Designing a nanobody against an SsgA family regulator

The target was an SsgA family sporulation/cell division regulator from Microbispora: MIRYTSTPVTMWPGDLDAPAVPITARLHYDASDPYAVLLAFPGPSGTCTDGISWMFARALLFDGMDKPSGDCDIRIEPAEDEDWITFILHPLVEGAGLALHAPRETLARFLARTFEAVPMGGEASRIDWAAELAAVLGGAA

The starting nanobody, numbered sequentially rather than by an antibody scheme: EVQLVESGGGLVQAGESLRLSCAASGSISSASSVGWYRQPPGKQREGVAAILVGDIPVYAESVKGRFAISKANAKNTVYLQMNSLRPEDTAVYYCKVGKNRTEYWGQGTQVTVSS

Computed backbone of the complex, before any changes:
């Protein structure tokens, strides 16, 4: 059973007409946290251990592949060139969001792998409710 | 601008099959996605099946192995083959196409499965 999937995704900051130096980020999905996707960026060391990450709904990525989707923290939408998906990330400091563009095909393949692990609507079945209830109740039973 | 018209719904017995069709007014070969959703009585609309870019099908857990999504680009039509139908599959089924940074939805077709 596939539990975890991770893929590199090359992203281009700024305007696609005049792209800057690309960044290699990583997408992560863990079936034990079935609603969420993690987008991780490398830090100063060149690894993601000291970088920044955004956690957001898998459904947000899925919806964002077709139409502008998201909230104040992160928006995902097709670019004018629909081979590209734009991520608009808002850091904690007030200001203009950071636009990053990723290839649609890479994101679609990632989503397909996550749906092989946990199908649409199957997310709740992957949560160990007995363990969750035991932790909340703290009981002898 | 894409207009979608679903057909093929109806009343069937449990265990039987139906094939839904969704005719699009424009090309679907360039669509970012095509899919089927359903709204059971008294419940929220839920995803059933979709074809992502690269012709990759994905399914809801409740229908995997029983339903098959397909598309015929030359006919601008999306299909949903529904086998081994159960009463819980009773719903209004909607076609969706993602294109031009927009989602287009059909009017829906009723599927009712009696026990």
């Amino acid at each position: 059973m596939i539990r975890y999937t991770s893929t590199p995704v090359t992203m281009w900051p700024g305007d696609l007409d005049a792209p800057a130096v690309p960044i290699t980020a990583r997408l992560h999905y863990d079936a034990s946290d079935p609603y969420a996707v993690l987008l991780a960026f490398p830090g100063p060391s060149g690894t993601c251990t000291d970088g920044i990450s955004w956690m957001f709904a898998r459904a947000l990525l899925f919806d964002g592949m077709d139409k502008p989707s998201g909230d104040c923290d992160i928006r995902i939408e097709p670019a004018e060139d629909e081979d590209w998906i734009t991520f608009i990330l808002h850091p904690l400091v007030e200001g203009a969001g950071l636009a990053l563009h990723a290839p649609r095909e890479t994101l679609a393949r990632f989503l397909a792998r996550t749906f092989e692990a946990v199908p649409m609507g199957g997310e709740a079945s992957r949560i160990d409710w007995a363990a969750e209830l035991a932790a909340v109740l703290g009981g002898a039973a | 601008e894409v207009q979608l018209v679903e057909s093929g719904g109806g009343l069937v017995q449990a265990g039987e099959s139906l094939r839904l069709s969704c005719a699009a007014s424009g090309s679907i070969s360039s669509a970012s996605s095509v899919g089927w959703y359903r709204q059971p009585p008294g419940k929220q609309r839920e995803g059933v099946a979709a074809i992502l870019v690269g012709d990759i099908p994905v399914y809801a857990e409740s229908v995997k192995g029983r339903f098959a999504i397909s598309k015929a680009n030359a006919k601008n039509t999306v299909y949903l083959q529904m086998n081994s139908l159960r009463p819980e599959d009773t719903a209004v089924y909607y076609c969706k196409v993602g294109k031009n940074r927009t989602e287009y939805w059909g009017q829906g077709t009723q599927v009712t499965v009696s026990s």

All structures and binding changes described here were predicted by computation, and none was confirmed by measurement.

Step 1. If the binder's Ser33 to Asp, Lys96 to Leu and Arg101 to Tyr mutations were made together, binding would probably be severely compromised. In the starting design, Ser33 in CDR1 hydrogen-bonded to the target's Asp66, while in CDR3 Lys96 formed a salt bridge with that aspartate and Arg101 formed another with the target's Glu77. The variant could not be placed reliably on the target. Removing positive charges and adding a negative one plausibly suited this acidic surface poorly, although no single mutation could be blamed. The starting design remained the current lead.

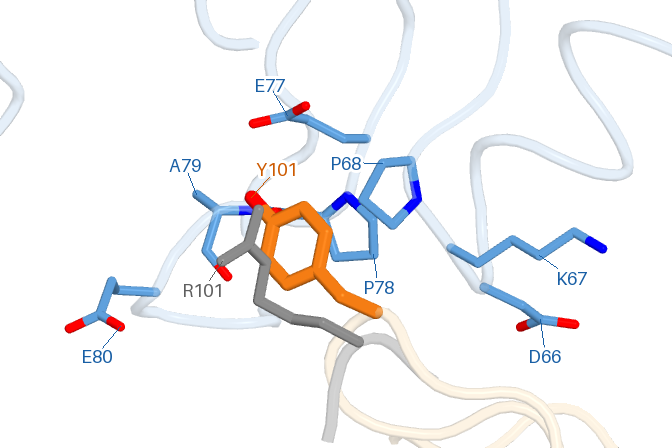
Arg101 to Tyr, overlaid on the earlier pose near the target's Glu77 and Pro78, with the old side chain gray, the new one orange and target residues blue. These views use one predicted model apiece and draw its polar contacts as dashes; the text counts only contacts that most of the models share.

Step 2. With Arg101 to Pro alone, the predicted association deteriorated sharply. Besides pairing with the target's Glu77, the arginine had rested against Pro78 and hydrogen-bonded to its backbone, while its own backbone bonded to the target's Glu82. Proline has neither a charge nor a backbone NH, so it probably could not sustain this network. No dependable binding geometry emerged, and the mutation was dropped.

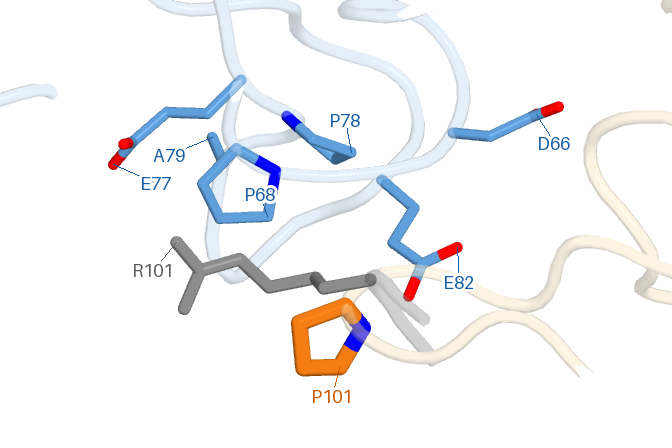
Arg101 to Pro, overlaid on the earlier pose beside the target's Glu77, Pro78 and Glu82.

Step 3. Our model suggested that Asn100 to Pro greatly hindered recognition of the target. This CDR3 residue had used its backbone to hydrogen-bond to the target's Glu82, and the variant's position on the target was uncertain. Backbone contacts often survive substitution, but proline removes the amide hydrogen and restricts the loop's shape, either of which could explain the loss. The current lead was kept.

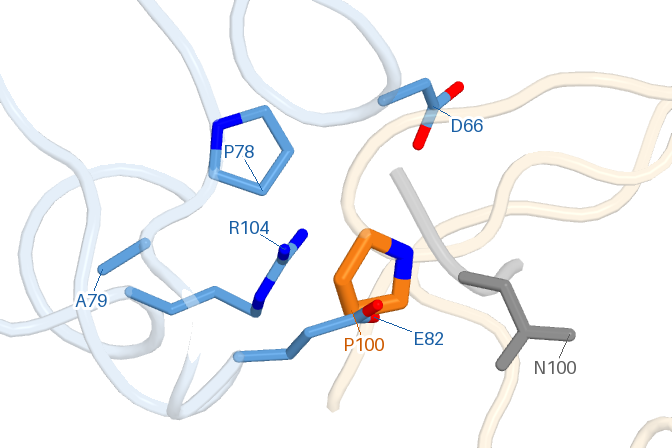
Asn100 to Pro, overlaid on the earlier pose near the target's Glu82.

Step 4. Had Ser32 to Trp, Ser33 to Arg and Ile56 to Asp been combined in the binder, binding would probably have been much weaker. Both CDR1 serines had hydrogen-bonded to the target's Asp66, and Ile56 in CDR2 had lain against the target's Arg109 and Ala112. The model found no convincing arrangement for the new complex. Crowding around Asp66 or the loss of a nonpolar contact could have been responsible, but the effects were not separable. None of these mutations was kept.

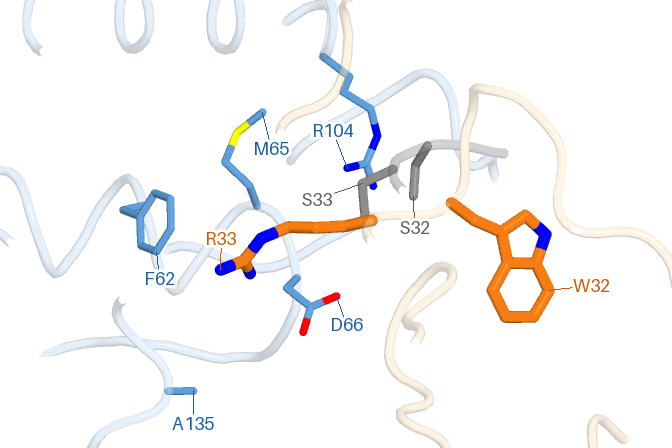
Ser33 to Arg and Ser32 to Trp, with the target's Phe62, Met65, Asp66 and Arg104.

Step 5. With Val53 to Leu in CDR2, the modelled association improved. Valine had touched the target's Arg104, whereas leucine settled against Glu105 and Ala108 on the same helix. The longer side chain appeared to fit better over the small alanine and the nonpolar stem of the glutamate. The gain came even though the binder's Leu52 loosened its contact with the target's Phe62. This variant became the current lead.

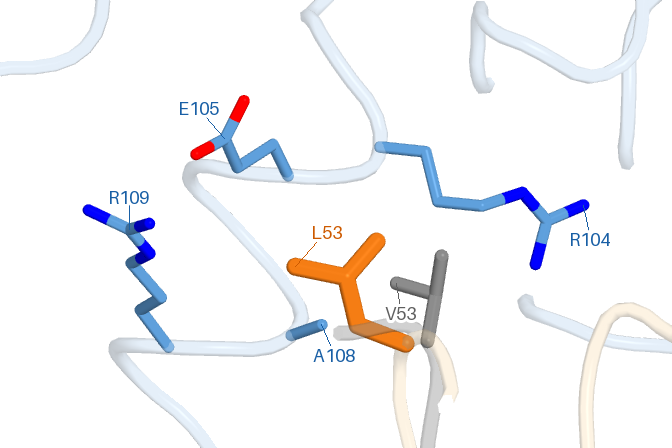
Val53 to Leu beside the target's Arg104, Glu105, Ala108 and Arg109.

Step 6. Our model suggested that Ser32 to Asn enhanced recognition. The CDR1 serine's hydrogen bond to the target's Asp66 gave way to one with Glu82, and the asparagine also leaned against the target's Arg104. An amide reaches farther than a hydroxyl and can both donate and accept hydrogen bonds, which probably suited a site bordered by opposite charges. Asn32 joined Leu53 in the current lead.

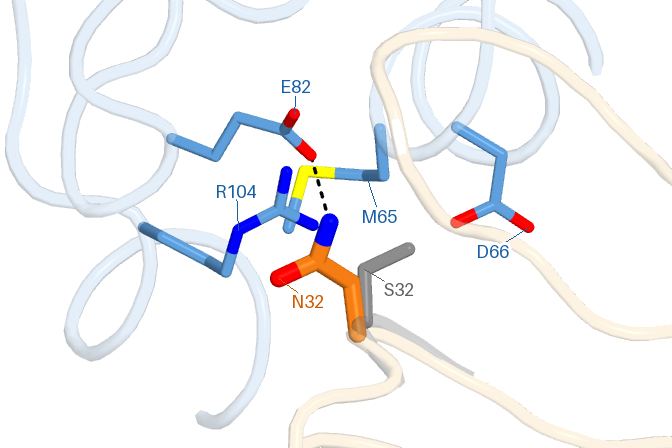
Ser32 to Asn among the target's Asp66, Glu82 and Arg104.

Step 7. If Ser33 to Ala were introduced, binding would probably be badly compromised. The mutation removed only the hydroxyl from a residue that had hydrogen-bonded to the target's Asp66, yet the binder no longer docked in a trustworthy way. Because alanine adds no bulk, the lost hydrogen bond was the likeliest cause. Ser33 was retained.

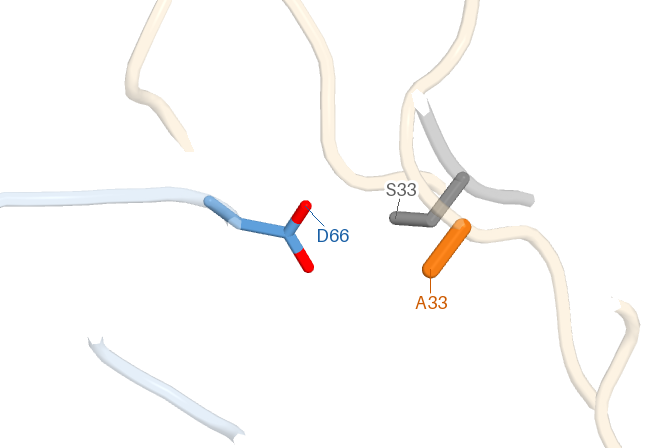
Ser33 to Ala next to the target's Asp66.

Step 8. With Leu52 to Ile in CDR2, the predicted association held about steady. Leucine had only grazed the target's Phe62, Ala108 and Leu111, while isoleucine made firmer contact with Phe62 and Ala108. Those closer contacts brought no clear benefit, perhaps because the two isomers offer similar nonpolar surface. The current lead kept Leu52.

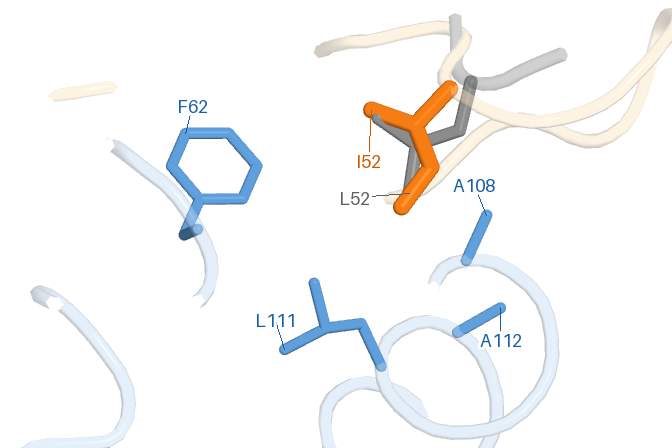
Leu52 to Ile facing the target's Phe62, Ala108 and Leu111.

Step 9. Our model suggested that Glu103 to Lys strongly hindered recognition. This CDR3 glutamate had lain against the target's Lys67 and formed a salt bridge with it, while sitting near the like-charged Asp66. Reversing the charge could have relieved that repulsion, but it also set one lysine against another, and the variant found no well-defined place on the target. The pairing with Lys67 seemed to matter more, and Glu103 stayed.

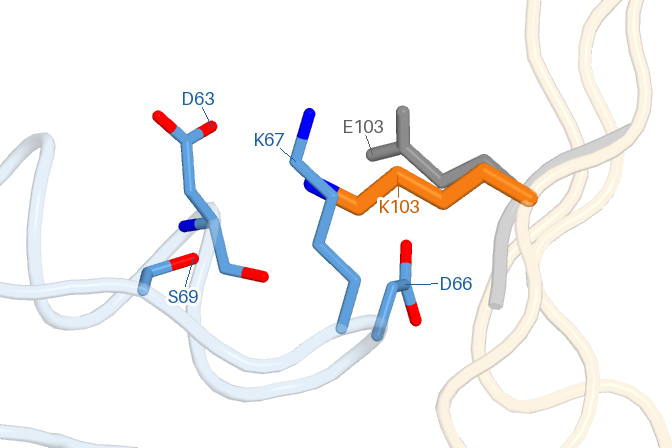
Glu103 to Lys, overlaid on the earlier pose near the target's Asp63, Asp66 and Lys67.

Step 10. Had Ala50 to Ile, Leu52 to Ile and Val58 to Ile been made together in CDR2, binding would probably have improved. Ala50 had scarcely reached the target's Phe62, whereas Ile50 pressed against both Phe62 and Met120. Ile52 rested on the target's Ala108, and position 58 kept its contact with Phe115 while exchanging Ala112 for Met120. Elsewhere, the binder's Asn32 gained a hydrogen bond to the target's Arg104, and Leu53 reached Arg109. Fuller coverage of the hydrophobic patch was a reasonable explanation. Leu52 to Ile had been neutral alone, which pointed to the other mutations or to the combination. All three entered the current lead.

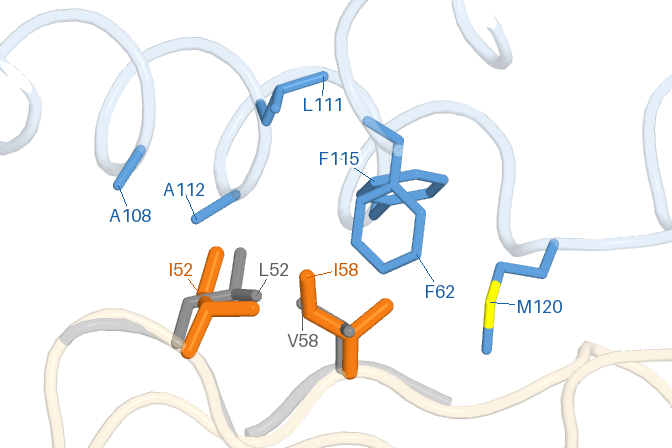
Val58 to Ile and Leu52 to Ile, with the target's Phe62, Ala108, Phe115 and Met120.

Step 11. With Gly98 to Asn in CDR3, the modelled association deteriorated markedly. Glycine had made only glancing contact with the target's Asp66, and asparagine nestled against it and formed a hydrogen bond. The binder's Ile58 also reached the target's Phe62. However, Thr102 of the binder lost its backbone hydrogen bond to Asp66, and Asn32 lost its bond to Arg104. The added side chain may have displaced the loop, costing more than the new contacts returned. Gly98 was retained.

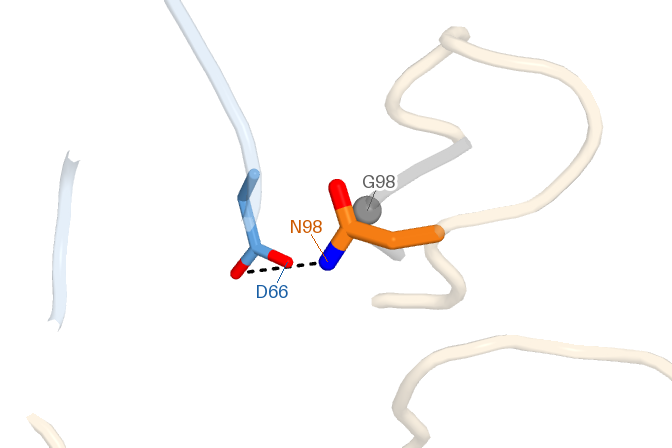
Gly98 to Asn beside the target's Asp66.

Step 12. Our model suggested that Lys99 to Arg left recognition essentially unchanged. At this CDR3 position, both residues merely brushed the target's Glu82. Exchanging one long, positive side chain for another at the edge of the interface apparently mattered little, and the current lead kept its lysine.

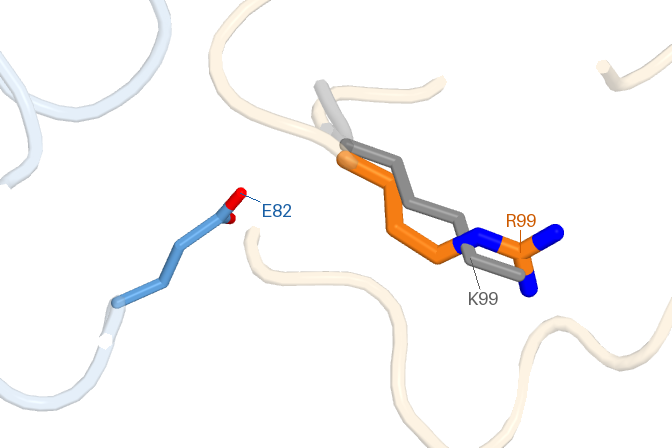
Lys99 to Arg near the target's Glu82.

Step 13. If Ser33 to Tyr were made, binding would probably be far weaker. The serine's hydrogen bond to the target's Asp66 was again at stake, and the resulting complex could not be modelled with confidence. Tyrosine carries a hydroxyl, but at the far end of a bulky ring. Taken with the alanine result, this suggested that the site needed a hydrogen-bond donor close to the backbone. The mutation was discarded.

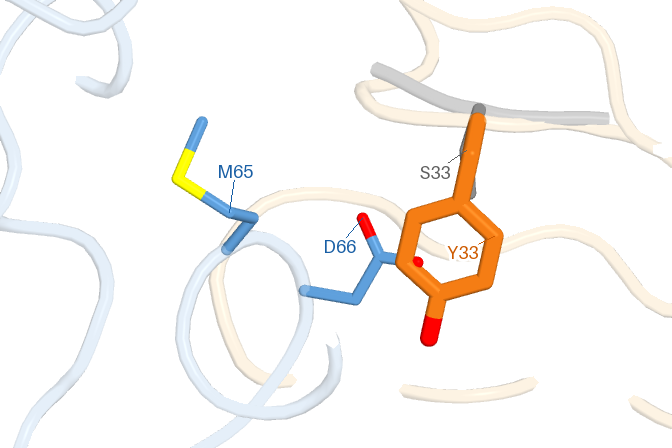
Ser33 to Tyr, overlaid on the earlier pose by the target's Met65 and Asp66.

Step 14. With Glu103 to Gly, the predicted association fell steeply. Glycine removed the like charge near the target's Asp63 and Asp66, but it gave up the salt bridge to Lys67 and made no lasting contact of its own. The binder's Ala60 also came away from the target's Met120. Since both removing and reversing the charge were costly, the Lys67 pairing appeared to outweigh the nearby repulsion, although glycine's flexibility may have contributed. The current lead was unchanged.

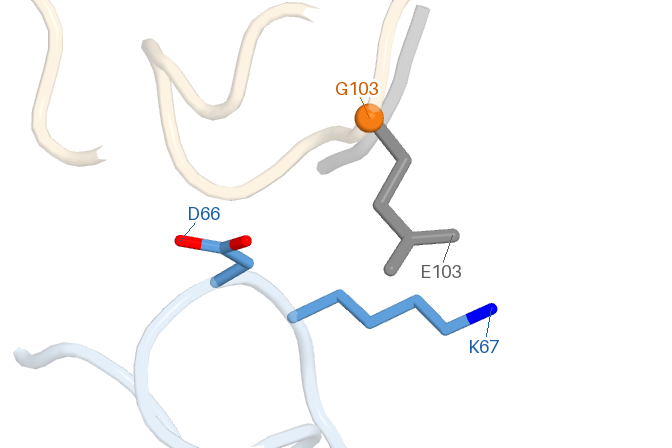
Glu103 to Gly opposite the target's Asp66 and Lys67.

Step 15. Our model suggested that Asn100 to Gln, Arg101 to Tyr and Thr102 to Gln, made together in CDR3, greatly hindered recognition. Gln100 preserved the backbone hydrogen bond to the target's Glu82. Tyr101 lay against the target's Pro68 and Pro78 and hydrogen-bonded to Glu77, but the arginine's salt bridge and its hydrogen bonds to Pro78 and Glu82 were gone. Gln102 hardly met the target's Asp66, where threonine had made a backbone-to-backbone bond. The losses at positions 101 and 102 were plausible causes, though neither was isolated. The set was not adopted.

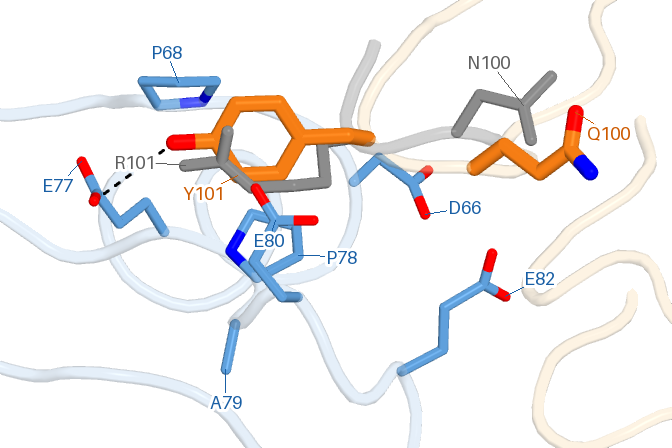
Arg101 to Tyr and Asn100 to Gln, with the target's Pro68, Glu77, Pro78 and Glu82.

Step 16. Had Ile50 to Leu been made in CDR2, binding would probably have been much the same. Leucine covered the target's Phe62 and Met120 as isoleucine had, and the binder's Ile58 gained a contact with Phe62. The patch seemed to accept either branching pattern at this size, and Ile50 stayed.

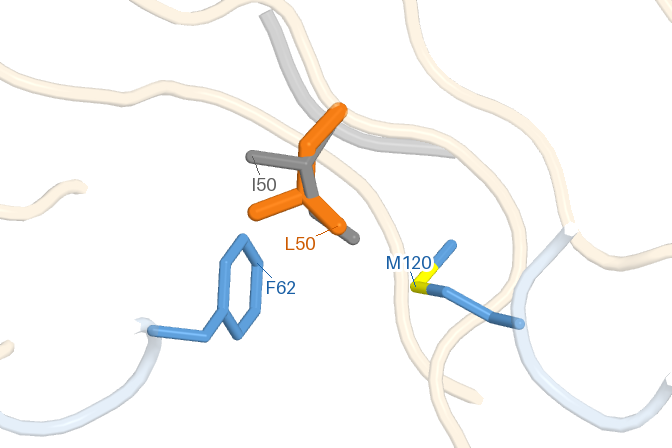
Ile50 to Leu against the target's Phe62 and Met120.

The best design overall was the current lead from step 10, carrying Ser32 to Asn, Ala50 to Ile, Leu52 to Ile, Val53 to Leu and Val58 to Ile. Its interface was modelled with confidence, and it was predicted to bind far better than the starting design.

Its sequence was: EVQLVESGGGLVQAGESLRLSCAASGSISSANSVGWYRQPPGKQREGVAIIILGDIPIYAESVKGRFAISKANAKNTVYLQMNSLRPEDTAVYYCKVGKNRTEYWGQGTQVTVSS

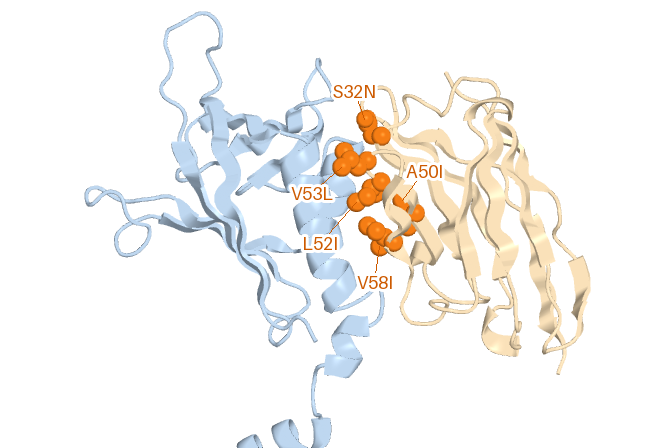
The whole final complex, with the target pale blue, the binder pale orange and the side chains that differ from the start as orange spheres.

On the target's hydrophobic patch and adjoining helix, the predictions favored sizeable aliphatic side chains in CDR2: Ile or Leu at binder position 50 against Phe62 and Met120, Ile or Leu at 52 near Ala108, Leu at 53 along Glu105, Ala108 and Arg109, and Ile at 58 against Phe115 and Met120. The binder's framework Glu61, which bonded to the backbone of the target's Met120 and paired with Arg126, also supported the modelled interface but was never varied.

On the polar side, the predictions favored Asn at binder position 32 between the target's Glu82 and Arg104, the small hydroxyl of Ser33 at Asp66, and an acidic residue at 103 facing Lys67. They also supported keeping the binder's Arg101 opposite Glu77 and Lys96 opposite Asp66, although Lys96 was changed only alongside other mutations. Position 99 accepted Lys or Arg. The changes to avoid were proline at 100 or 101, a missing hydroxyl or added bulk at 33, a lost negative charge at 103, and mutations such as Gly98 to Asn that gained a contact while disturbing the backbone hydrogen bonds of CDR3.